# Designing an antibody against polynucleotide kinase

The target is a polynucleotide kinase, or possibly one domain of it. The binder is an antibody Fv, a pair of heavy-chain and light-chain variable domains.

Target sequence: MLLVEISNTPVIFLDIDGVLNSSISHHHAPDSEKLFFGGDWVYKPLLQAFQNFLKPSPIMIVGVSSWFSVRNEMENVQIMTGLGLIDRFLGTTDFTGGGLSRGNSVLRFVEKI

Starting design: VH: EVKLLESGPGLVAPSESLSITCTISGFPLPFFGFSWIRQPPGKGLEWLGVIWTDDSADFNSLFKSRLSITRDNSKSQVFLEMDSLQTDDTAMYYCAKLLTTGIIRYWGQGTSVTVSS VL: EIVMTQSPKFMSTSIGDRVNITCKATQNVGDKVTWYQQKPGQSPQALIFLAQIPRTGVPARFTGSGSGTDFTLTINNVKSEDLADYFCLQHNSKPETFGSGTKLEIK

Computed backbone of the complex, before any changes:
Amino acid sequence: MLLVEISNTPVIFLDIDGVLNSSISHHHAPDSEKLFFGGDWVYKPLLQAFQNFLKPSPIMIVGVSSWFSVRNEMENVQIMTGLGLIDRFLGTTDFTGGGLSRGNSVLRFVEKI
Amino acid sequence: EVKLLESGPGLVAPSESLSITCTISGFPLPFFGFSWIRQPPGKGLEWLGVIWTDDSADFNSLFKSRLSITRDNSKSQVFLEMDSLQTDDTAMYYCAKLLTTGIIRYWGQGTSVTVSS
Amino acid sequence: EIVMTQSPKFMSTSIGDRVNITCKATQNVGDKVTWYQQKPGQSPQALIFLAQIPRTGVPARFTGSGSGTDFTLTINNVKSEDLADYFCLQHNSKPETFGSGTKLEIK
């Protein structure tokens, strides 16, 4: 998870996997504590903690996860709405050009905006 | 929390100009577009136009010759100007914040404008 | 411009009923229709994004459906707090255009 300032605004470049879920939470959490999006999922207590962290701040969110690159705009709106993050959502870095590193995709997003 | 507050003149004489200021708090202006919408008394909603993050604007063709939409990000403000008002321009005027997808998400409380001699 | 024909204009219903409100577009707008609720004396509030995605916090009894030209807002198990005007908006093409609205009254 990368925090950057763009136009005097803090922006998180969010990877869902390993931030809002983990292999540890997969093995130890019951399905009742998971929020599913098809075969993908987030751990509800981590999501709630992240939402609470964001609540007092003007932090905006850019998605850098493979979750977004495999989905269309409506599906990404549906995911971000289900996570309660849609109002902070600036878009995705899924324009990374043939598997460029996450660092390069962040730089391209910053240049685009 | 996102808040939008419209401030306008209330009463305008026919043929005069209208200026409305929308003041935004709770989120940064540079990343979002804003729309203006009006609602004549007892009637439906009319879309007036939009200002984008690059300061370009698009207008409803019915009003295009009379409208200007501008923004000042340093003041967290968006402005609507309309010329040559007539009595049928009497309405509640709303500013609205878009999601980055272009969806109108948050509406201000509106400001009432009456055009009367 | 794209015309959104909304029906019914007025509906009187009872608590617990199912209500359908429709919008028909004169051209294909894909999924670019959003529904708004305007309670008496209030500004509009987003209800359903992109034809079918409820805003966070919208009760499950509100659902949206359709694509292309035909769109429906469904309110199951109507409650007294659902007294409002309802509007669709197409945002596929400029100018964006609202449906004429549906006034929902509770008997």

The site includes a helical face carrying target Glu73, Met74, Val77 and Thr81, which initially meets the light chain. The heavy chain covers the target's strand residues Ile6, Thr9 and Met60, helical Ile86 and Asp87, and loop residues Phe89 and Leu90.

All structures and changes in binding here are predicted, not measured. Each step mutates the baseline, the best design so far. Numbering runs sequentially along each chain, not by an antibody scheme.

## Step 1: CDR-H3 and CDR-L2

With heavy-chain threonine 100 to leucine, light-chain leucine 50 to arginine and light-chain arginine 55 to serine, predicted binding is far weaker. In the baseline, heavy-chain Thr100 hydrogen-bonds to the target's Phe89 backbone, and light-chain Leu50 rests on target Met74 and Val77. Placing a charge against those nonpolar residues may be costly, but the variant has no reliable pose to examine.

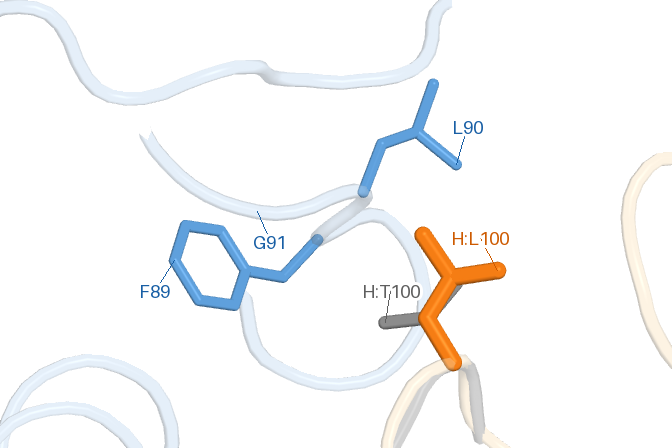
Heavy-chain threonine 100 to leucine, overlaid on the baseline pose near target Phe89 and Leu90, with the old side chain gray, the new one orange and the target blue. Each close-up shows one of several predicted models, with close polar atoms joined by dashes; only those that persist from model to model count as bonds in the text.

## Step 2: CDR-H3 and CDR-L2

Given heavy-chain threonine 100 to valine and light-chain arginine 55 to asparagine, the variant is expected to bind better than the baseline. Valine keeps threonine's shape but replaces its hydroxyl with a methyl, plausibly suiting target Phe89 and Leu90, against which it packs. It also makes a backbone hydrogen bond with target Ser101. Light-chain 55 only grazes target Thr81 either way. Both mutations carry forward.

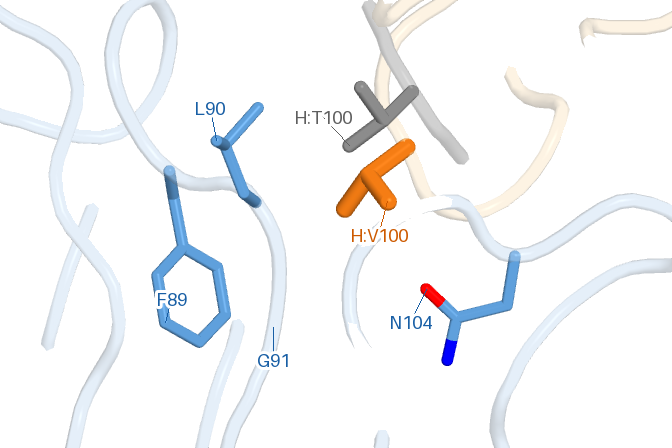
Heavy-chain threonine 100 to valine, near target Phe89 and Leu90.

## Step 3: CDR-H1, CDR-H3 and CDR-L1

This step tries heavy-chain proline 30 to arginine, heavy-chain threonine 101 to alanine and light-chain glycine 30 to asparagine; modelled binding rises. Heavy-chain Arg30 hydrogen-bonds to target Ser7, which proline only brushed, and heavy-chain Ala101 retains contact with target Glu73. Light-chain 30 stays off the target. The new bond may help, though no mutation is isolated. All three join the baseline.

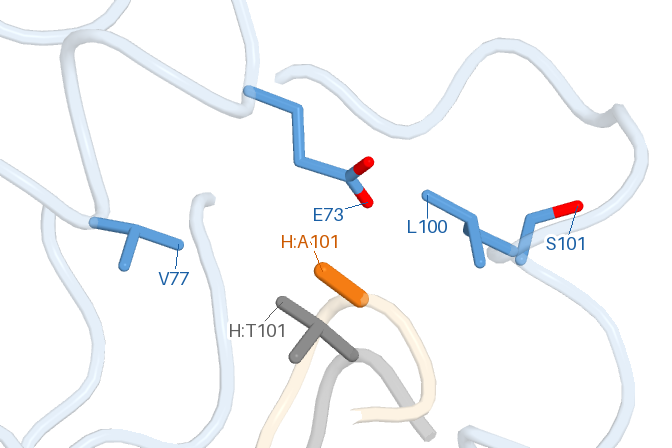
Heavy-chain threonine 101 to alanine, near target Glu73 and Val77.

## Step 4: CDR-H2 and CDR-L1

Carrying heavy-chain serine 56 to aspartate and light-chain lysine 32 to arginine, the binder roughly matches the baseline in predicted strength. Heavy-chain 56 trades a hydrogen bond with target Arg102 for a salt bridge, while light-chain 32 keeps its bridge to target Glu73. Exposed ion pairs often gain little because water competes for them. Neither mutation is kept.

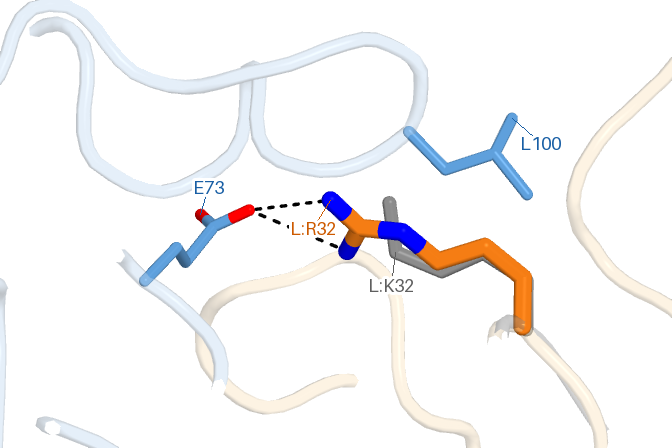
Light-chain lysine 32 to arginine, near target Glu73 and Leu100.

## Step 5: CDR-H2, CDR-H3 and CDR-L2

Under heavy-chain threonine 53 to histidine, heavy-chain valine 100 to leucine and light-chain glutamine 52 to tyrosine, the interface is predicted to weaken. Heavy-chain Leu100 reaches target Val77 but leaves target Leu90, and heavy-chain 53 loses its faint contacts. Light-chain 52 still meets target Met74, but the salt bridge to target Glu73 disappears. The larger side chains may disturb the fit. The baseline stands.

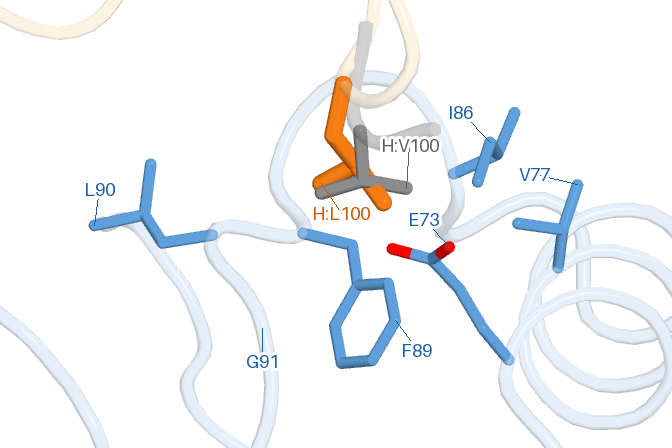
Heavy-chain valine 100 to leucine, near target Val77, Phe89 and Leu90.

## Step 6: CDR-H3 and CDR-L2

With heavy-chain alanine 101 to aspartate and light-chain isoleucine 53 to tryptophan, the binder is predicted to bind far less tightly. No dependable pose emerges, but aspartate could repel target Glu73, and tryptophan could crowd the space isoleucine fills against target Met74, Val77, Gln78 and Thr81. Both are discarded.

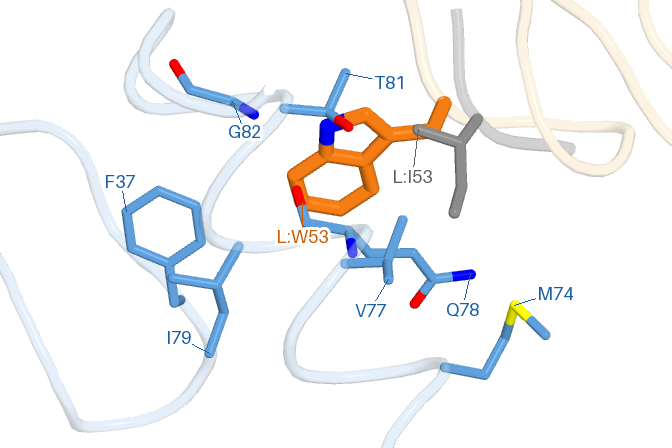
Light-chain isoleucine 53 to tryptophan, near target Met74, Val77, Gln78 and Thr81.

## Step 7: CDR-H1, CDR-H2 and CDR-L2

Given heavy-chain proline 28 to leucine, heavy-chain alanine 57 to aspartate and light-chain leucine 50 to lysine, expected binding falls far short of the baseline. The pose is uncertain. Heavy-chain Pro28 normally lies against target Thr9 and Met60, while heavy-chain Ala57 has no steady partner. As in step 1, a charge replaces light-chain Leu50, a possible shared cause. Nothing carries forward.

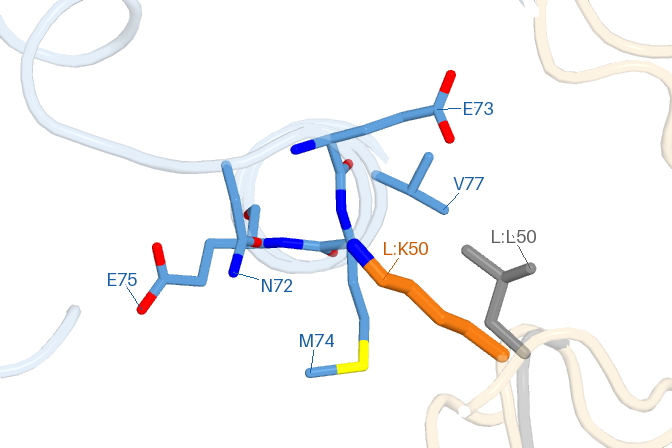
Light-chain leucine 50 to lysine, overlaid on the baseline pose near target Met74 and Val77.

## Step 8: CDR-H2, CDR-H3 and CDR-L2

This step tries heavy-chain aspartate 54 to serine, heavy-chain alanine 101 to histidine and light-chain proline 54 to glutamine; modelled binding holds about steady. Both residues numbered 54 remain peripheral. Heavy-chain His101 meets target Glu73 as alanine does, suggesting room for a larger residue. Heavy-chain Arg30 adds a hydrogen bond to the target's Ile113 backbone without evident net benefit. The baseline is unchanged.

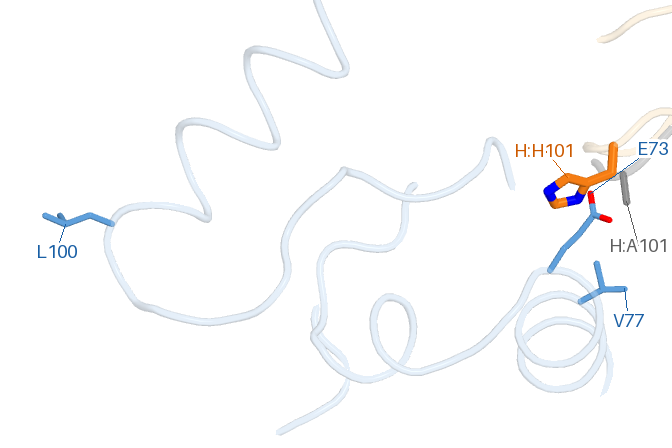
Heavy-chain alanine 101 to histidine, near target Glu73 and Val77.

## Step 9: CDR-H1, CDR-H2 and CDR-L2

Carrying heavy-chain phenylalanine 31 to aspartate, heavy-chain aspartate 54 to glutamate and light-chain isoleucine 53 to phenylalanine, the binder forms a far weaker predicted interaction. It cannot be placed reliably. Heavy-chain Phe31 normally covers target Ile6, Thr9, Leu90 and Val106, a largely nonpolar patch ill suited to a carboxylate. An aromatic ring at light-chain 53 may also fit poorly. All three are dropped.

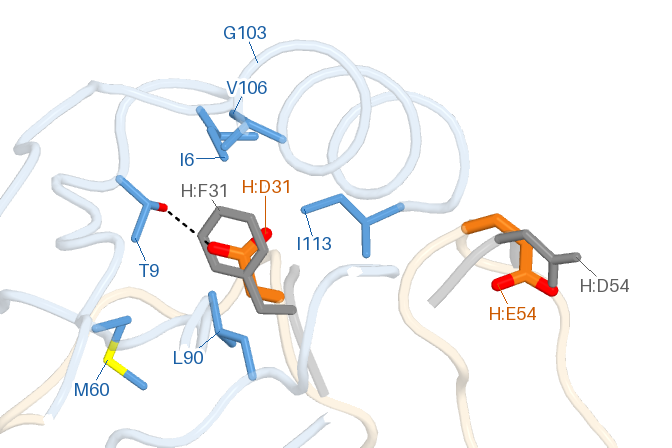
Heavy-chain phenylalanine 31 to aspartate and aspartate 54 to glutamate, with target Ile6, Thr9, Leu90 and Val106.

## Step 10: CDR-H1 and CDR-H2

Under heavy-chain arginine 30 to lysine, phenylalanine 31 to histidine and aspartate 54 to asparagine, the modelled interface becomes far weaker. Lysine preserves the bond to target Ser7, and heavy-chain 54 still has no steady contact. Histidine hydrogen-bonds to target Thr9 but loses target Ile6 and Val106, so reduced hydrophobic packing is the likeliest cause. The baseline remains.

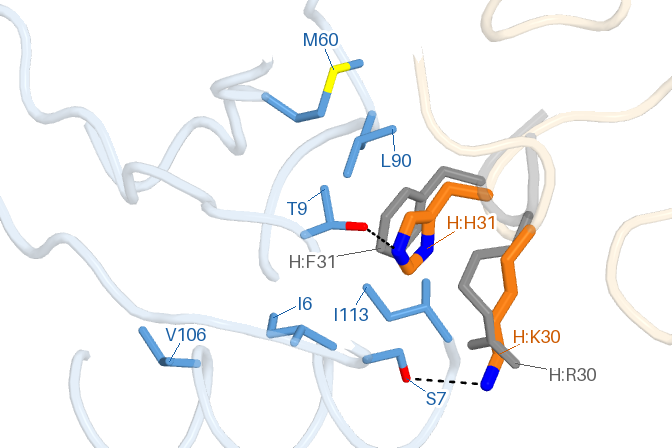
Heavy-chain phenylalanine 31 to histidine and arginine 30 to lysine, near target Ile6, Ser7, Thr9 and Leu90.

## Step 11: CDR-H3 and CDR-L3

With heavy-chain alanine 101 to threonine and light-chain lysine 94 to arginine, predicted binding is weaker. The restored threonine touches target Glu73 just as alanine does, and light-chain 94 stays clear of the target. The contacts do not explain the decline. Neither mutation is retained.

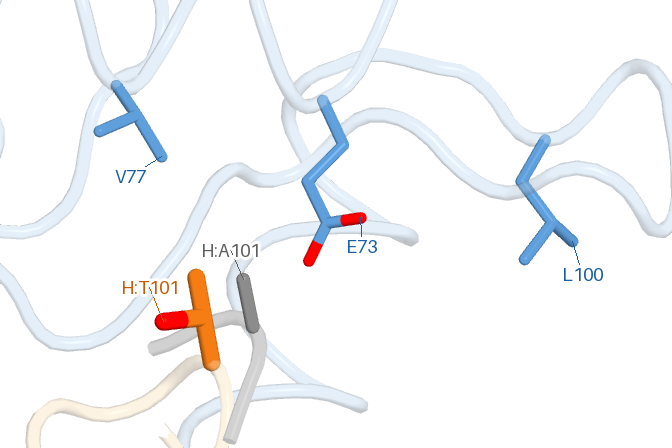
Heavy-chain alanine 101 to threonine, near target Glu73 and Val77.

## Step 12: CDR-H2, CDR-L1 and CDR-L2

Given heavy-chain serine 56 to arginine, light-chain aspartate 31 to serine and light-chain leucine 50 to arginine, the variant is expected to bind far worse than the baseline. Heavy-chain 56 loses its bond to target Arg102, perhaps through charge repulsion. Light-chain 31 leaves target Met74, light-chain 50 leaves target Val77, and the bridge to target Glu73 breaks. The hold on the helix seems to loosen broadly. None is kept.

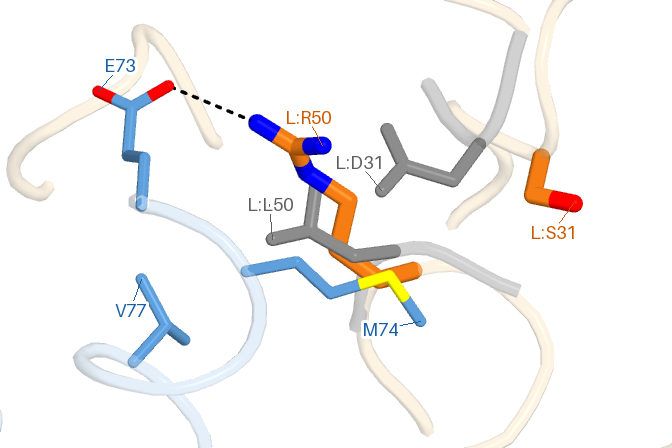
Light-chain leucine 50 to arginine and aspartate 31 to serine, near target Glu73, Met74 and Val77.

## Step 13: CDR-H2 and CDR-H3

This step tries heavy-chain alanine 57 to threonine and alanine 101 to threonine; modelled binding drops. Heavy-chain Thr57 only skims target Arg102, and heavy-chain Thr101 still meets target Glu73. Since step 11 shares the latter mutation, threonine's branching may be awkward here, although the contacts do not show it. The baseline holds.

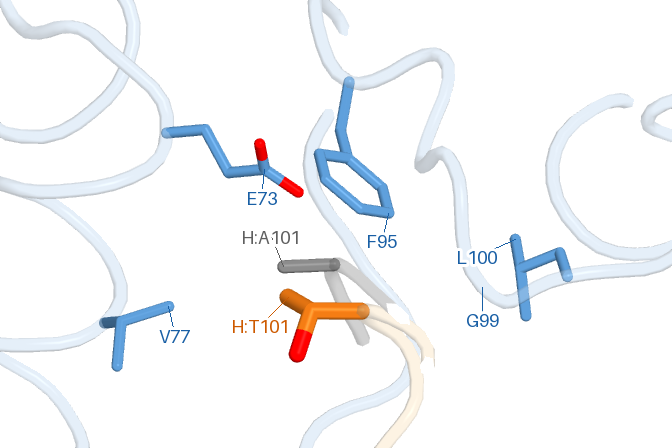
Heavy-chain alanine 101 to threonine, with target Glu73, Val77 and Leu100.

## Step 14: CDR-H1 and CDR-H3

Carrying heavy-chain phenylalanine 34 to isoleucine and arginine 105 to glycine, the binder forms a stronger predicted interaction than the baseline. Glycine gives up a salt bridge to target Asp87, and heavy-chain 34 has no steady target contact before or after. However, heavy-chain Lys97 now hydrogen-bonds to the target's Asp87 backbone, heavy-chain Ile103 meets target Val77, and heavy-chain Thr53 meets target Ser101. The mutations may let the loops settle closer. Both carry forward.

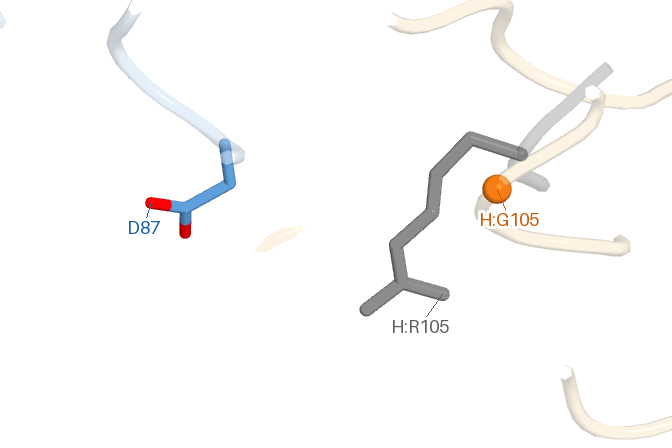
Heavy-chain arginine 105 to glycine, near target Asp87.

## Step 15: CDR-H3 and CDR-L2

Under heavy-chain isoleucine 103 to leucine and light-chain glutamine 52 to valine, the predicted interface stays about as strong. Leucine preserves the nonpolar contact with target Val77, while valine hardly reaches target Met74. Gains and losses elsewhere may cancel. Neither mutation is adopted.

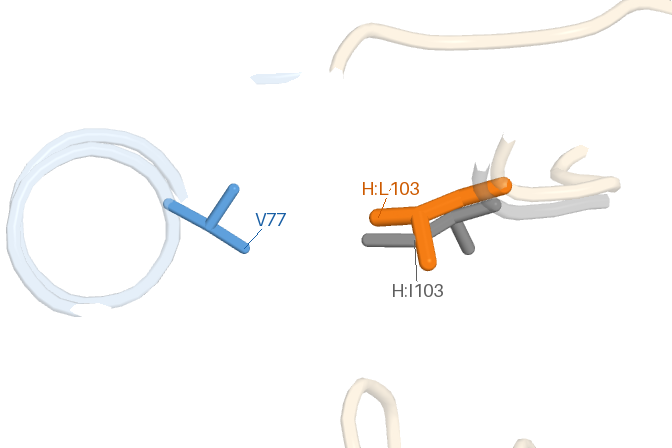
Heavy-chain isoleucine 103 to leucine, near target Val77.

## Step 16: CDR-H1 and CDR-L2

With heavy-chain phenylalanine 32 to leucine and light-chain isoleucine 53 to alanine, the binder is predicted to bind less tightly. Leucine loses target Met60 and Leu90. Alanine keeps target Gln78 but leaves Met74, Val77 and Thr81. Both smaller residues probably leave gaps, which new contacts from heavy-chain Phe27 and Phe31 do not offset. The baseline stays.

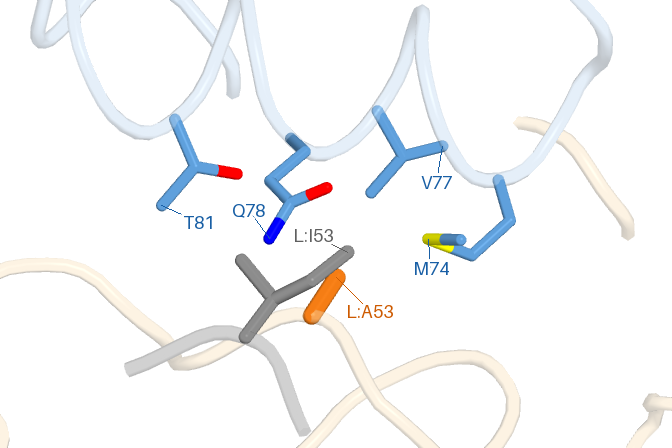
Light-chain isoleucine 53 to alanine, near target Met74, Val77, Gln78 and Thr81.

## Step 17: CDR-H3

Given heavy-chain leucine 99 to threonine and valine 100 to arginine, expected binding falls well below the baseline, a large loss. Threonine still touches target Ile86. Arginine hydrogen-bonds to the target's Leu90 backbone but loses target Phe89 and Gly97, and the pose shifts. Its long, charged side chain probably fits poorly where valine sits. Both are discarded.

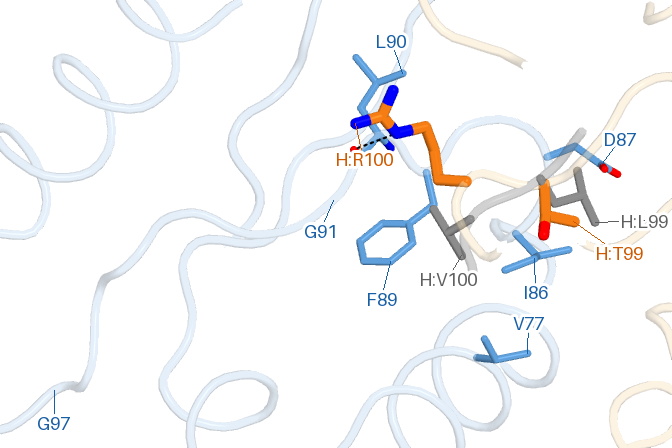
Heavy-chain valine 100 to arginine and leucine 99 to threonine, near target Ile86, Phe89 and Leu90.

## The resulting design

The overall best comes from step 14 and includes the mutations of steps 2 and 3. It is predicted to bind far better than the start, with moderate confidence in its interface.

Final design: VH: EVKLLESGPGLVAPSESLSITCTISGFPLRFFGISWIRQPPGKGLEWLGVIWTDDSADFNSLFKSRLSITRDNSKSQVFLEMDSLQTDDTAMYYCAKLLVAGIIGYWGQGTSVTVSS VL: EIVMTQSPKFMSTSIGDRVNITCKATQNVNDKVTWYQQKPGQSPQALIFLAQIPNTGVPARFTGSGSGTDFTLTINNVKSEDLADYFCLQHNSKPETFGSGTKLEIK

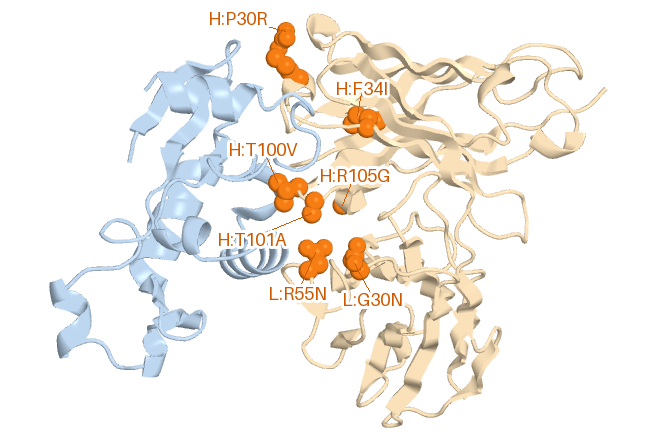
The whole final complex, with the target pale blue, the binder pale orange and side chains that differ from the start as orange spheres.

## What this target wants

Because mutations come in groups, preferences at single positions are inferences. The predictions favor well-fitted hydrophobic side chains: phenylalanines at heavy-chain 31 and 32 over target Ile6, Met60 and Leu90; valine at heavy-chain 100 against target Phe89 and Leu90; and light-chain Leu50 and Ile53 on target Met74 and Val77, joined by isoleucine or leucine at heavy-chain 103.

Around this core, they favor lysine or arginine at light-chain 32 facing target Glu73, a hydrogen-bond donor at heavy-chain 30 near target Ser7, and alanine or perhaps histidine at heavy-chain 101. Heavy-chain Gly105, paired with Ile34, is preferred despite the lost salt bridge.

They disfavor positive charge at light-chain 50, polar residues at heavy-chain 31, leucine or arginine at heavy-chain 100, threonine or aspartate at heavy-chain 101, and aromatics or alanine at light-chain 53. Trading hydrophobic packing for an extra hydrogen bond is best avoided.